The target is an SMI1-KNR4 cell-wall protein from an unclassified Streptomyces.

Target sequence: MLAAEARLGVRLPPAYRNFLLTSNGWTTIGRLDLLGAEEIGWFPDLDPGLLEAWESAGFPDVTGTLERSLLITNDDGGSGGHWLLDSGRVAEDGEWIAYEWWPGEGGDLEEHDNFGDLVARAVEASS

Starting minibinder sequence: MKEEELKEAAKEIAKKFKTPKELAEYMKSVTDQEEFEETVRALLFLYREARRNGSPDAKKFLIFFQIYLKAGKRKGFDISNVRKAYRRVLRE

Predicted starting complex, target first:
């Protein structure tokens, strides 16, 4: 955990940090694979090609969020689901705004208050 | 639309747009729901075929599809039928 925070240069949001300490990655929440601590990264580092394409097409509200966010799911070359933790939108309790993003579903960033709320929604939807 | 007609439309689309910027600019001129859906389905076809063939072009066509769909939604086009088609392709 400390290694991932040192590597990324941030303190991870508390719920997500505790999730990684309990389970380092998780295959399959719905159609999503959560990455382990050594695999997560800033979106511009993990999928620069997708970011560049959306920037050149003129969607700054989307790309502005992507540039600030950790990508914590395997995006399967862009066809998969994207869970994002926004380092620029941090609450008093240290939680970050979380997004679910499926660009092939119309490209809206679905905002959730934090990682915990996003997980709860995903678990409910998969049952 | 017959598979051969879709293949021909897809060939024309692949010749027309080389970059995401060109695609987004083209979308500004589209005013007809049928033209919008035809183009998006052609991009989806290109993605599906490239993916099936293991072509490195699959990611390019996926991104073109995603951007065109977002641009069309922003203009107020109905994306519901295309969204269903996309979900079927993902399950393959």
């Amino acid at each position: 955990m400390l290694a991932a925070e040192a590597r990324l240069g941030v303190r991870l949001p508390p719920a997500y940090r505790n999730f990684l300490l309990t389970s380092n990655g998780w295959t399959t929440i719905g159609r999503l694979d959560l990455l382990g601590a050594e695999e997560i990264g800033w979106f511009p580092d993990l999928d620069p090609g997708l970011l560049e394409a959306w920037e050149s097409a003129g969607f700054p509200d989307v790309t502005g969020t992507l540039e600030r966010s950790l990508l914590i799911t395997n995006d399967d070359g862009g066809s998969g689901g994207h869970w994002l933790l926004d380092s620029g939108r941090v609450a008093e309790d240290g939680e970050w705004i979380a997004y679910e993003w499926w660009p092939g579903e119309g490209g809206d960033l679905e905002e959730h208050d934090n990682f915990g709320d996003l997980v709860a929604r995903a678990v409910e939807a998969s049952s | 639309m017959k598979e051969e007609e879709l293949k021909e439309a897809a060939k024309e689309i692949a010749k027309k747009f080389k970059t995401p910027k060109e695609l987004a600019e083209y979308m500004k001129s589209v005013t007809d729901q049928e033209e919008f859906e035809e183009t998006v389905r052609a991009l989806l076809f290109l993605y599906r075929e490239a993916r099936r063939n293991g072509s490195p072009d699959a990611k390019k066509f996926l991104i073109f599809f995603q951007i065109y769909l977002k641009a069309g939604k922003r203009k107020g086009f109905d994306i519901s039928n295309v969204r269903k088609a996309y979900r079927r392709v993902l399950r393959e």

All structures and effects on binding described here come from computational prediction, not laboratory measurement.

The first candidate is p.Ala24Ile/p.Ile67Phe. The binder's Ala24, on helix 2, rests against target Ala57, while Ile67, on helix 4, meets target Ala53, Trp54 and Ala57. This variant is one to drop, as it is predicted to bind far worse. The complex cannot be modelled reliably, so the new contacts are unknown. Enlarging two side chains that face the same target helix may crowd it, though neither mutation can be blamed individually.

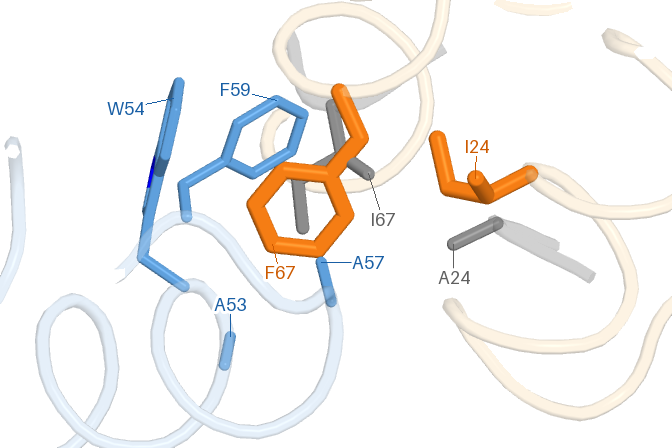
Close-up of p.Ala24Ile/p.Ile67Phe, with old side chains in gray, new ones in orange, and target Ala53, Trp54, Ala57 and Phe59 in blue. Only one of the repeated predictions is pictured each time, with dashes for its possible hydrogen bonds; the discussion ignores those that don't recur across predictions.

Next comes p.Lys70Ile, on helix 4. The lysine lies against target Trp54, Phe59 and Gly107 and forms a salt bridge with Asp108. In the modelled complex, this is an affinity-enhancing change, and the candidate becomes the working design. Isoleucine gives up the salt bridge, keeps both aromatic neighbors and touches target Pro103 and Gly106, while binder Tyr47 and Lys73 gain hydrogen bonds to the target backbone. This aromatic patch probably suits a nonpolar side chain better than a charged one.

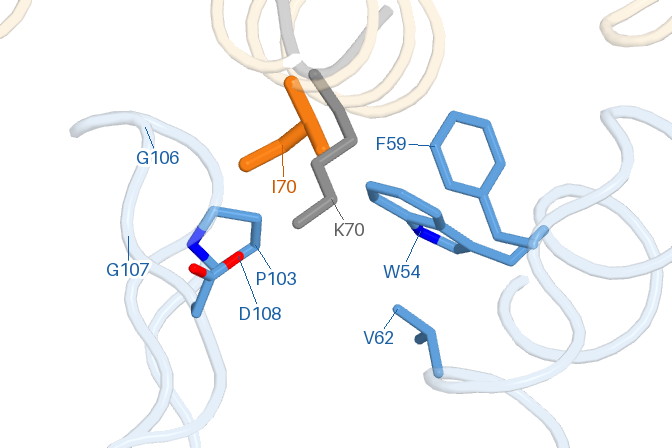
The p.Lys70Ile site with target Trp54, Phe59, Pro103, Gly106, Gly107 and Asp108.

The mutation p.Ser80Thr alters a helix 5 serine that has no lasting contact with the target. Predicted affinity is maintained, and the working design keeps serine. Threonine makes no stable contact either, so its extra methyl group presumably has nothing to engage.

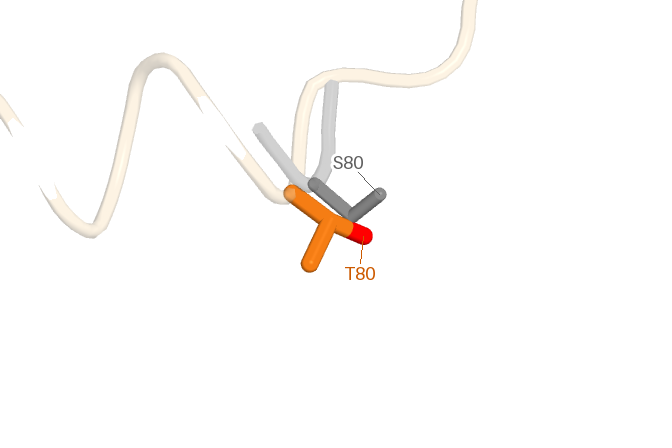
The p.Ser80Thr site, with no target residue close enough to draw.

In p.Lys21Phe/p.Leu69Phe, the helix 2 lysine only grazes target Ser56 and Ala57, while the helix 4 leucine lies along the target loop at Gly104, Glu105 and Gly106. The bottom line is poorer predicted binding, so neither mutation is kept. Binder Phe21 makes a backbone hydrogen bond to target Ser56, and Phe69 touches the same loop residues as leucine. However, binder Ile70 loses target Phe59, suggesting that the added bulk disturbs existing packing.

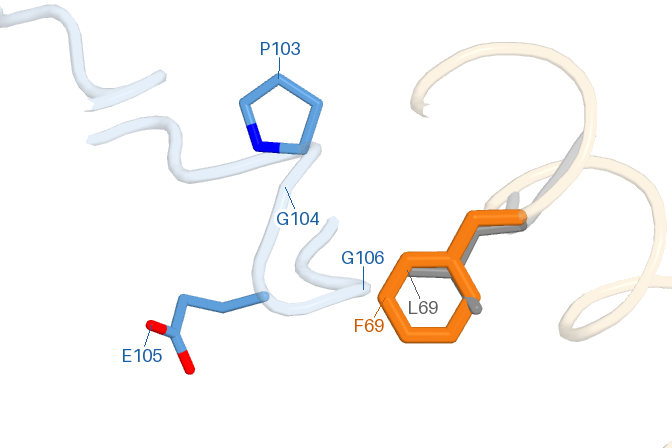
The p.Leu69Phe site beside target Pro103 through Gly106.

Candidate p.Phe65His changes a helix 4 ring that sits against target Gly104. The prediction is no gain and no loss, so the working design keeps phenylalanine. Histidine preserves that contact and hydrogen-bonds to the glycine's backbone, but binder Tyr47 loses its bond to target Gly78 and some loop packing disappears. These shifts may cancel out.

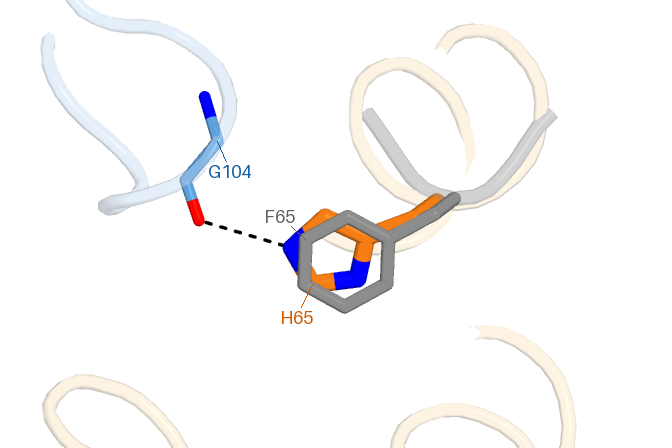
The p.Phe65His site beside target Gly104.

Both mutations in p.Ile70Trp/p.Arg74Asn fall on helix 4. The isoleucine touches target Trp54, Phe59, Pro103 and Gly106; the arginine leans on target Phe59 and forms salt bridges with Asp61 and Asp108. The pair is computed to be strongly affinity-reducing and is discarded. Tryptophan keeps the aromatic contacts but trades the loop for target Val62, and asparagine holds no contact. Lost charge pairing, excess bulk or both could be responsible.

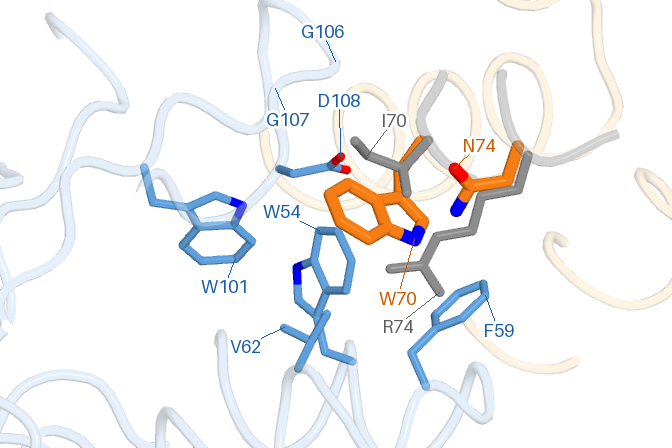
The p.Ile70Trp/p.Arg74Asn sites with target Trp54, Phe59, Val62 and Asp108.

On helix 1, p.Lys15Arg replaces a lysine that does not engage the target. Expected affinity holds level, and the working design is unchanged. Arginine also stays out of the interface, which probably explains why this charge-preserving swap matters so little.

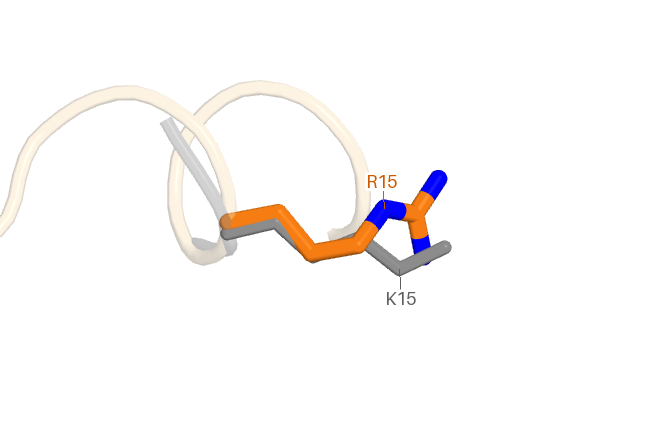
The p.Lys15Arg site, with no target residue in drawing range.

Candidate p.Arg74Lys/p.Ile79Met changes the arginine that meets target Phe59, Asp61 and Asp108, plus a helix 5 isoleucine that brushes target Glu105 and Gly106. The upshot is much poorer predicted binding, and both are left behind. Lysine retains Phe59 but neither salt bridge, while methionine only skims Gly106. Positive charge alone may not replace arginine's reach and broad hydrogen-bonding head, although the methionine could share the blame.

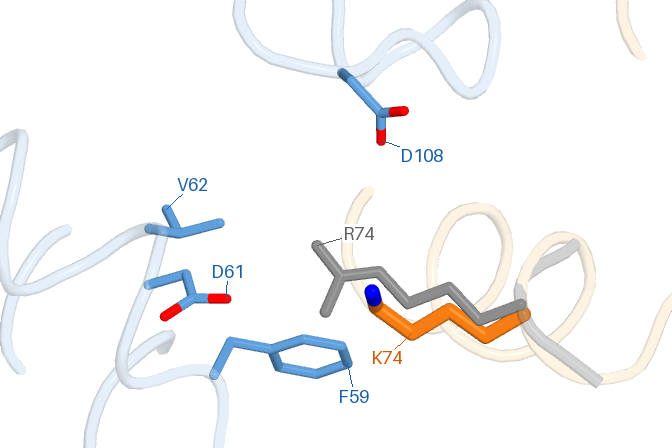
The p.Arg74Lys site with target Phe59, Asp61, Val62 and Asp108.

With p.Arg74Met, that same arginine, lying on target Phe59 and paired with Asp61 and Asp108, changes alone. The variant is predicted to bind worse and is dropped. Methionine still touches Phe59 but, being uncharged, cannot form salt bridges. Since no other contacts shift, charge pairing is the likely advantage of arginine here.

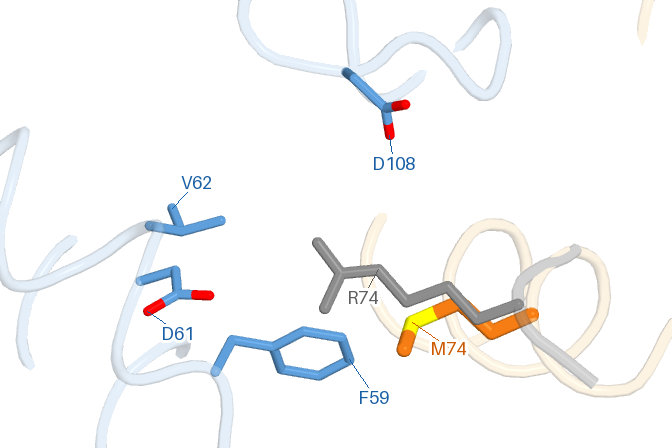
The p.Arg74Met site with target Phe59, Asp61, Val62 and Asp108.

In p.Ile13Val/p.Lys59Arg, the helix 1 isoleucine has no regular target partner, and the helix 4 lysine forms a salt bridge with target Asp47. For the modelled complex, the change is affinity-neutral, and it is not adopted. Valine remains outside the interface and arginine preserves the bridge, so either basic residue seems adequate at binder position 59.

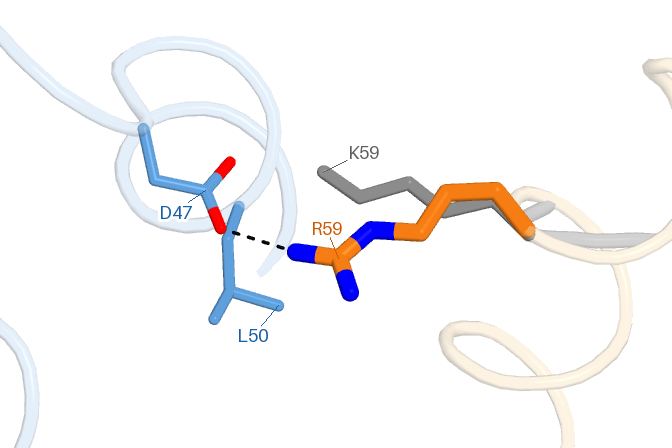
The p.Lys59Arg site with target Asp47 and Leu50.

Candidate p.Phe65His/p.Ile70Ala alters the ring on target Gly104 and the isoleucine against target Trp54, Phe59, Pro103 and Gly106. Predicted affinity improves, and both mutations enter the working design. Histidine keeps Gly104, and alanine still reaches Trp54 and Phe59. Among other shifts, binder Gln66 gains a hydrogen bond to target Trp54, and binder Leu62 and Ile63 regain target Ser79 and Ala53, respectively. Because p.Phe65His alone is neutral, the gain probably comes from alanine letting helix 4 settle differently, perhaps with help from histidine.

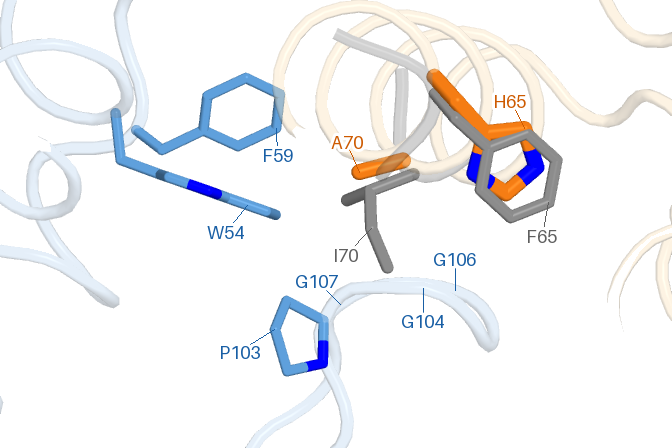
The p.Phe65His/p.Ile70Ala sites with target Trp54, Phe59, Pro103, Gly104 and Gly106.

Next is p.Ile67Val/p.Ala70Tyr. Both existing residues touch target Trp54 and Phe59, and the isoleucine also meets Ala57. The bottom line is weaker computed binding, so the working design stands. Tyrosine adds target Val62 and a hydrogen bond to Asp61, but valine loses Phe59, and binder Leu62 and Ile63 lose packing. The large ring may displace the helix, or valine may be too short; new local contacts need not improve the whole interface.

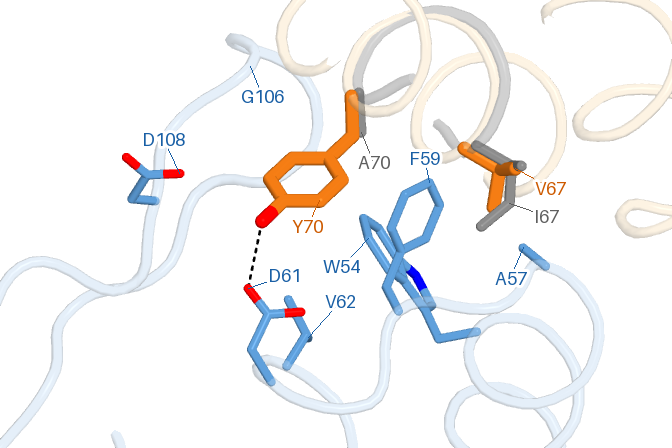
The p.Ile67Val/p.Ala70Tyr sites with target Trp54, Ala57, Phe59, Asp61 and Val62.

In p.Gln66Arg/p.Tyr86Phe, the helix 4 glutamine nestles against target Trp54 and Pro103, hydrogen-bonding to Trp54 and the Gly78 backbone. The helix 5 tyrosine rests on target Gly104 and Glu105. This variant is dropped, with far worse binding predicted. Arginine keeps Gly78 and Pro103 and reaches Ser79 but loses Trp54, while phenylalanine retains only Gly104. A long, charged side chain plausibly fits the glutamine's site poorly, though the pair does not isolate that effect.

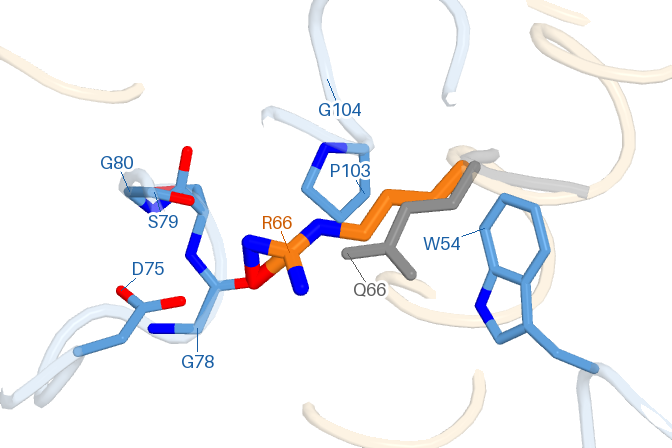
The p.Gln66Arg site with target Trp54, Gly78, Ser79 and Pro103.

The single mutation p.Gln66Glu replaces the amide bonded to target Trp54 and Gly78 with a similarly sized carboxylate. It is modelled as affinity-reducing and is not kept. Glutamate still lies against target Trp54 and Pro103, but a bond to the Gly104 backbone replaces the original hydrogen bonds. Glutamine can both donate and accept hydrogen bonds, whereas charged glutamate only accepts, which may explain why matching the shape is not enough.

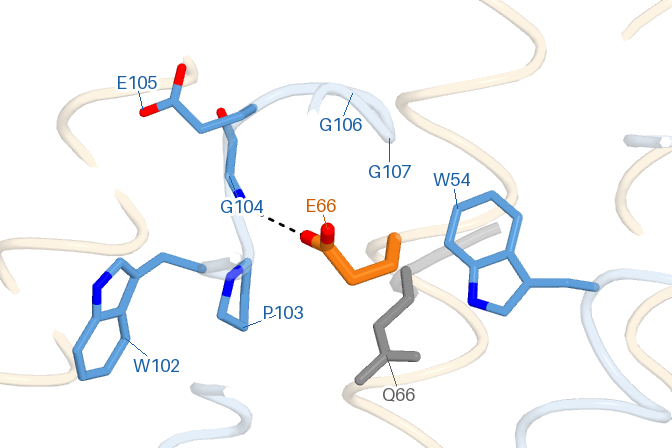
The p.Gln66Glu site with target Trp54, Pro103 and Gly104.

On helix 5, p.Tyr86Phe/p.Arg91Ala changes the tyrosine on target Gly104 and Glu105 and an arginine with no persistent target contact. Predicted affinity worsens, and the pair is set aside. Phenylalanine loses Glu105, and alanine makes no stable contact. Removing positive charge near an acidic target might matter, but the contacts do not establish the cause.

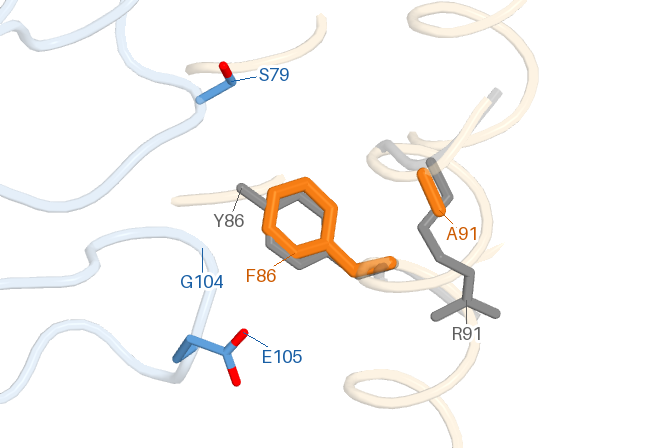
The p.Tyr86Phe/p.Arg91Ala sites with target Ser79, Gly104 and Glu105.

Candidate p.Met27Gly/p.Tyr86Phe again changes the tyrosine on target Gly104 and Glu105, now alongside a helix 2 methionine outside the interface. On balance, predicted binding is unaffected, and the working design stays. Glycine does not engage the target, and here phenylalanine keeps both loop contacts. The tyrosine hydroxyl thus appears dispensable, at least in this combination.

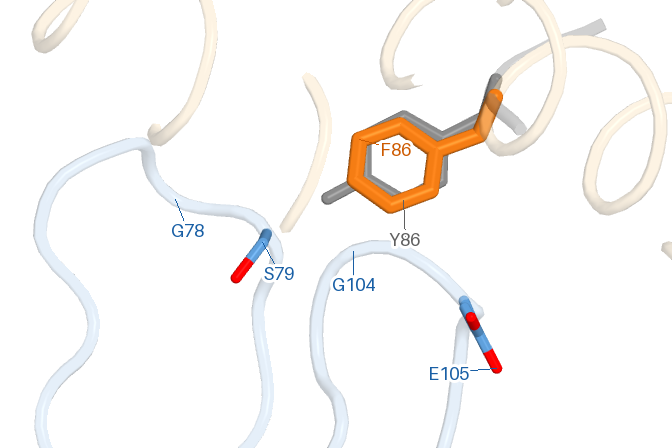
The p.Tyr86Phe site with target Gly78, Ser79, Gly104 and Glu105.

The mutation p.Lys11Ala shortens a helix 1 lysine that lacks a target partner. The variant brings no predicted gain or loss and is not carried forward. Alanine likewise finds no partner, consistent with this helix contributing little directly to the interface.

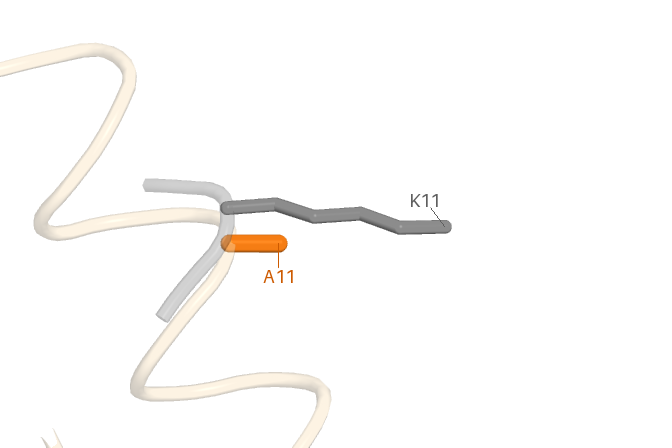
The p.Lys11Ala site, with no target residue near enough to show.

In p.Arg74Trp/p.Arg83His, binder Arg74 lies on target Phe59 and pairs with Asp61, while binder Arg83, on helix 5, touches target Glu105. The change is predicted to be sharply affinity-reducing and is rejected. Tryptophan finds no lasting contact, and histidine only grazes target Gly104 and Glu105. Losing the Asp61 salt bridge probably contributes, as with methionine at this position, though the histidine's share is unknown.

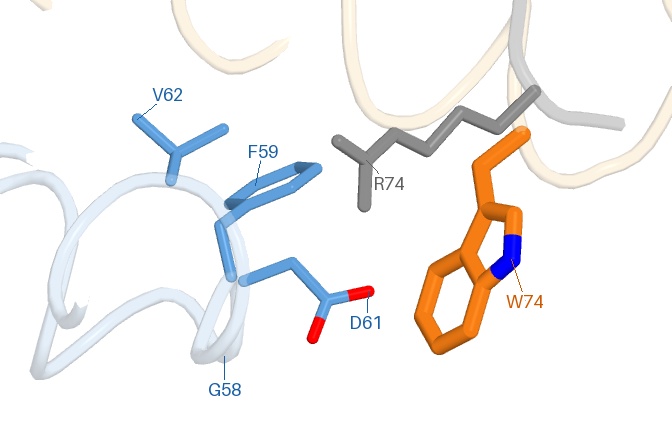
The p.Arg74Trp site with target Gly58, Phe59, Asp61 and Val62.

Candidate p.Gln66Phe/p.Arg87Lys replaces the glutamine bonded to target Trp54 and Gly78 and a helix 5 arginine paired with target Glu105. Computed affinity worsens greatly, so neither is retained. Lysine preserves the salt bridge, whereas phenylalanine sits on target Pro103 and Gly104 without the glutamine's hydrogen bonds. Their loss is a plausible cause, though neither mutation is tested alone.

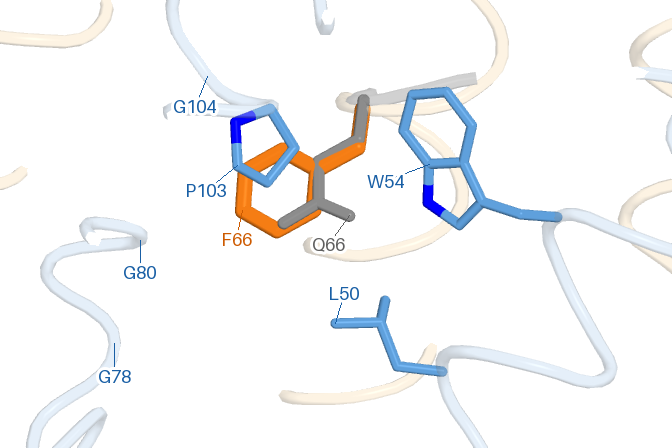
The p.Gln66Phe site with target Trp54, Gly78, Pro103 and Gly104.

The best design overall carries p.Phe65His/p.Lys70Ala relative to the start, with position 70 reached by way of isoleucine. It is predicted to bind far better than the starting minibinder, and its interface is modelled with confidence.

Final sequence: MKEEELKEAAKEIAKKFKTPKELAEYMKSVTDQEEFEETVRALLFLYREARRNGSPDAKKFLIFHQIYLAAGKRKGFDISNVRKAYRRVLRE

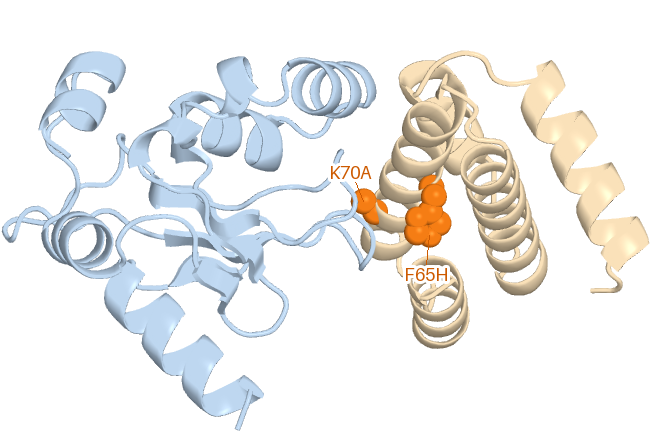
The whole final complex, with the target in pale blue, the binder in pale orange and the side chains changed by p.Phe65His/p.Lys70Ala as orange spheres.

Against this target, the predictions favor a binder whose helix 4 fits closely along target Trp54 and Phe59 and the neighboring glycine-rich loops. Binder position 70 does best small and nonpolar: isoleucine outperforms lysine, and alanine, alongside His65, does better still. Position 66 favors glutamine, probably because it can hydrogen-bond to both target Trp54 and the Gly78 backbone. Position 74 favors arginine, which combines packing on target Phe59 with a salt bridge to Asp61.

Around these, the favored design keeps nonpolar contacts through binder Pro20, Ala24, Leu62, Ile63, Ile67 and Leu69. Rings at binder positions 65 and 86 cover target Gly104, with some freedom in their identity, and basic residues at 59, 73 and 87 pair with target Asp47, Asp108 and Glu105, respectively.

The predictions argue against replacing binder Gln66 or Arg74. On the weaker evidence of paired mutations, they also discourage large aromatics at position 70 and added bulk at 24 and 67 or at 21 and 69. Conservative swaps away from the interface offer no predicted benefit.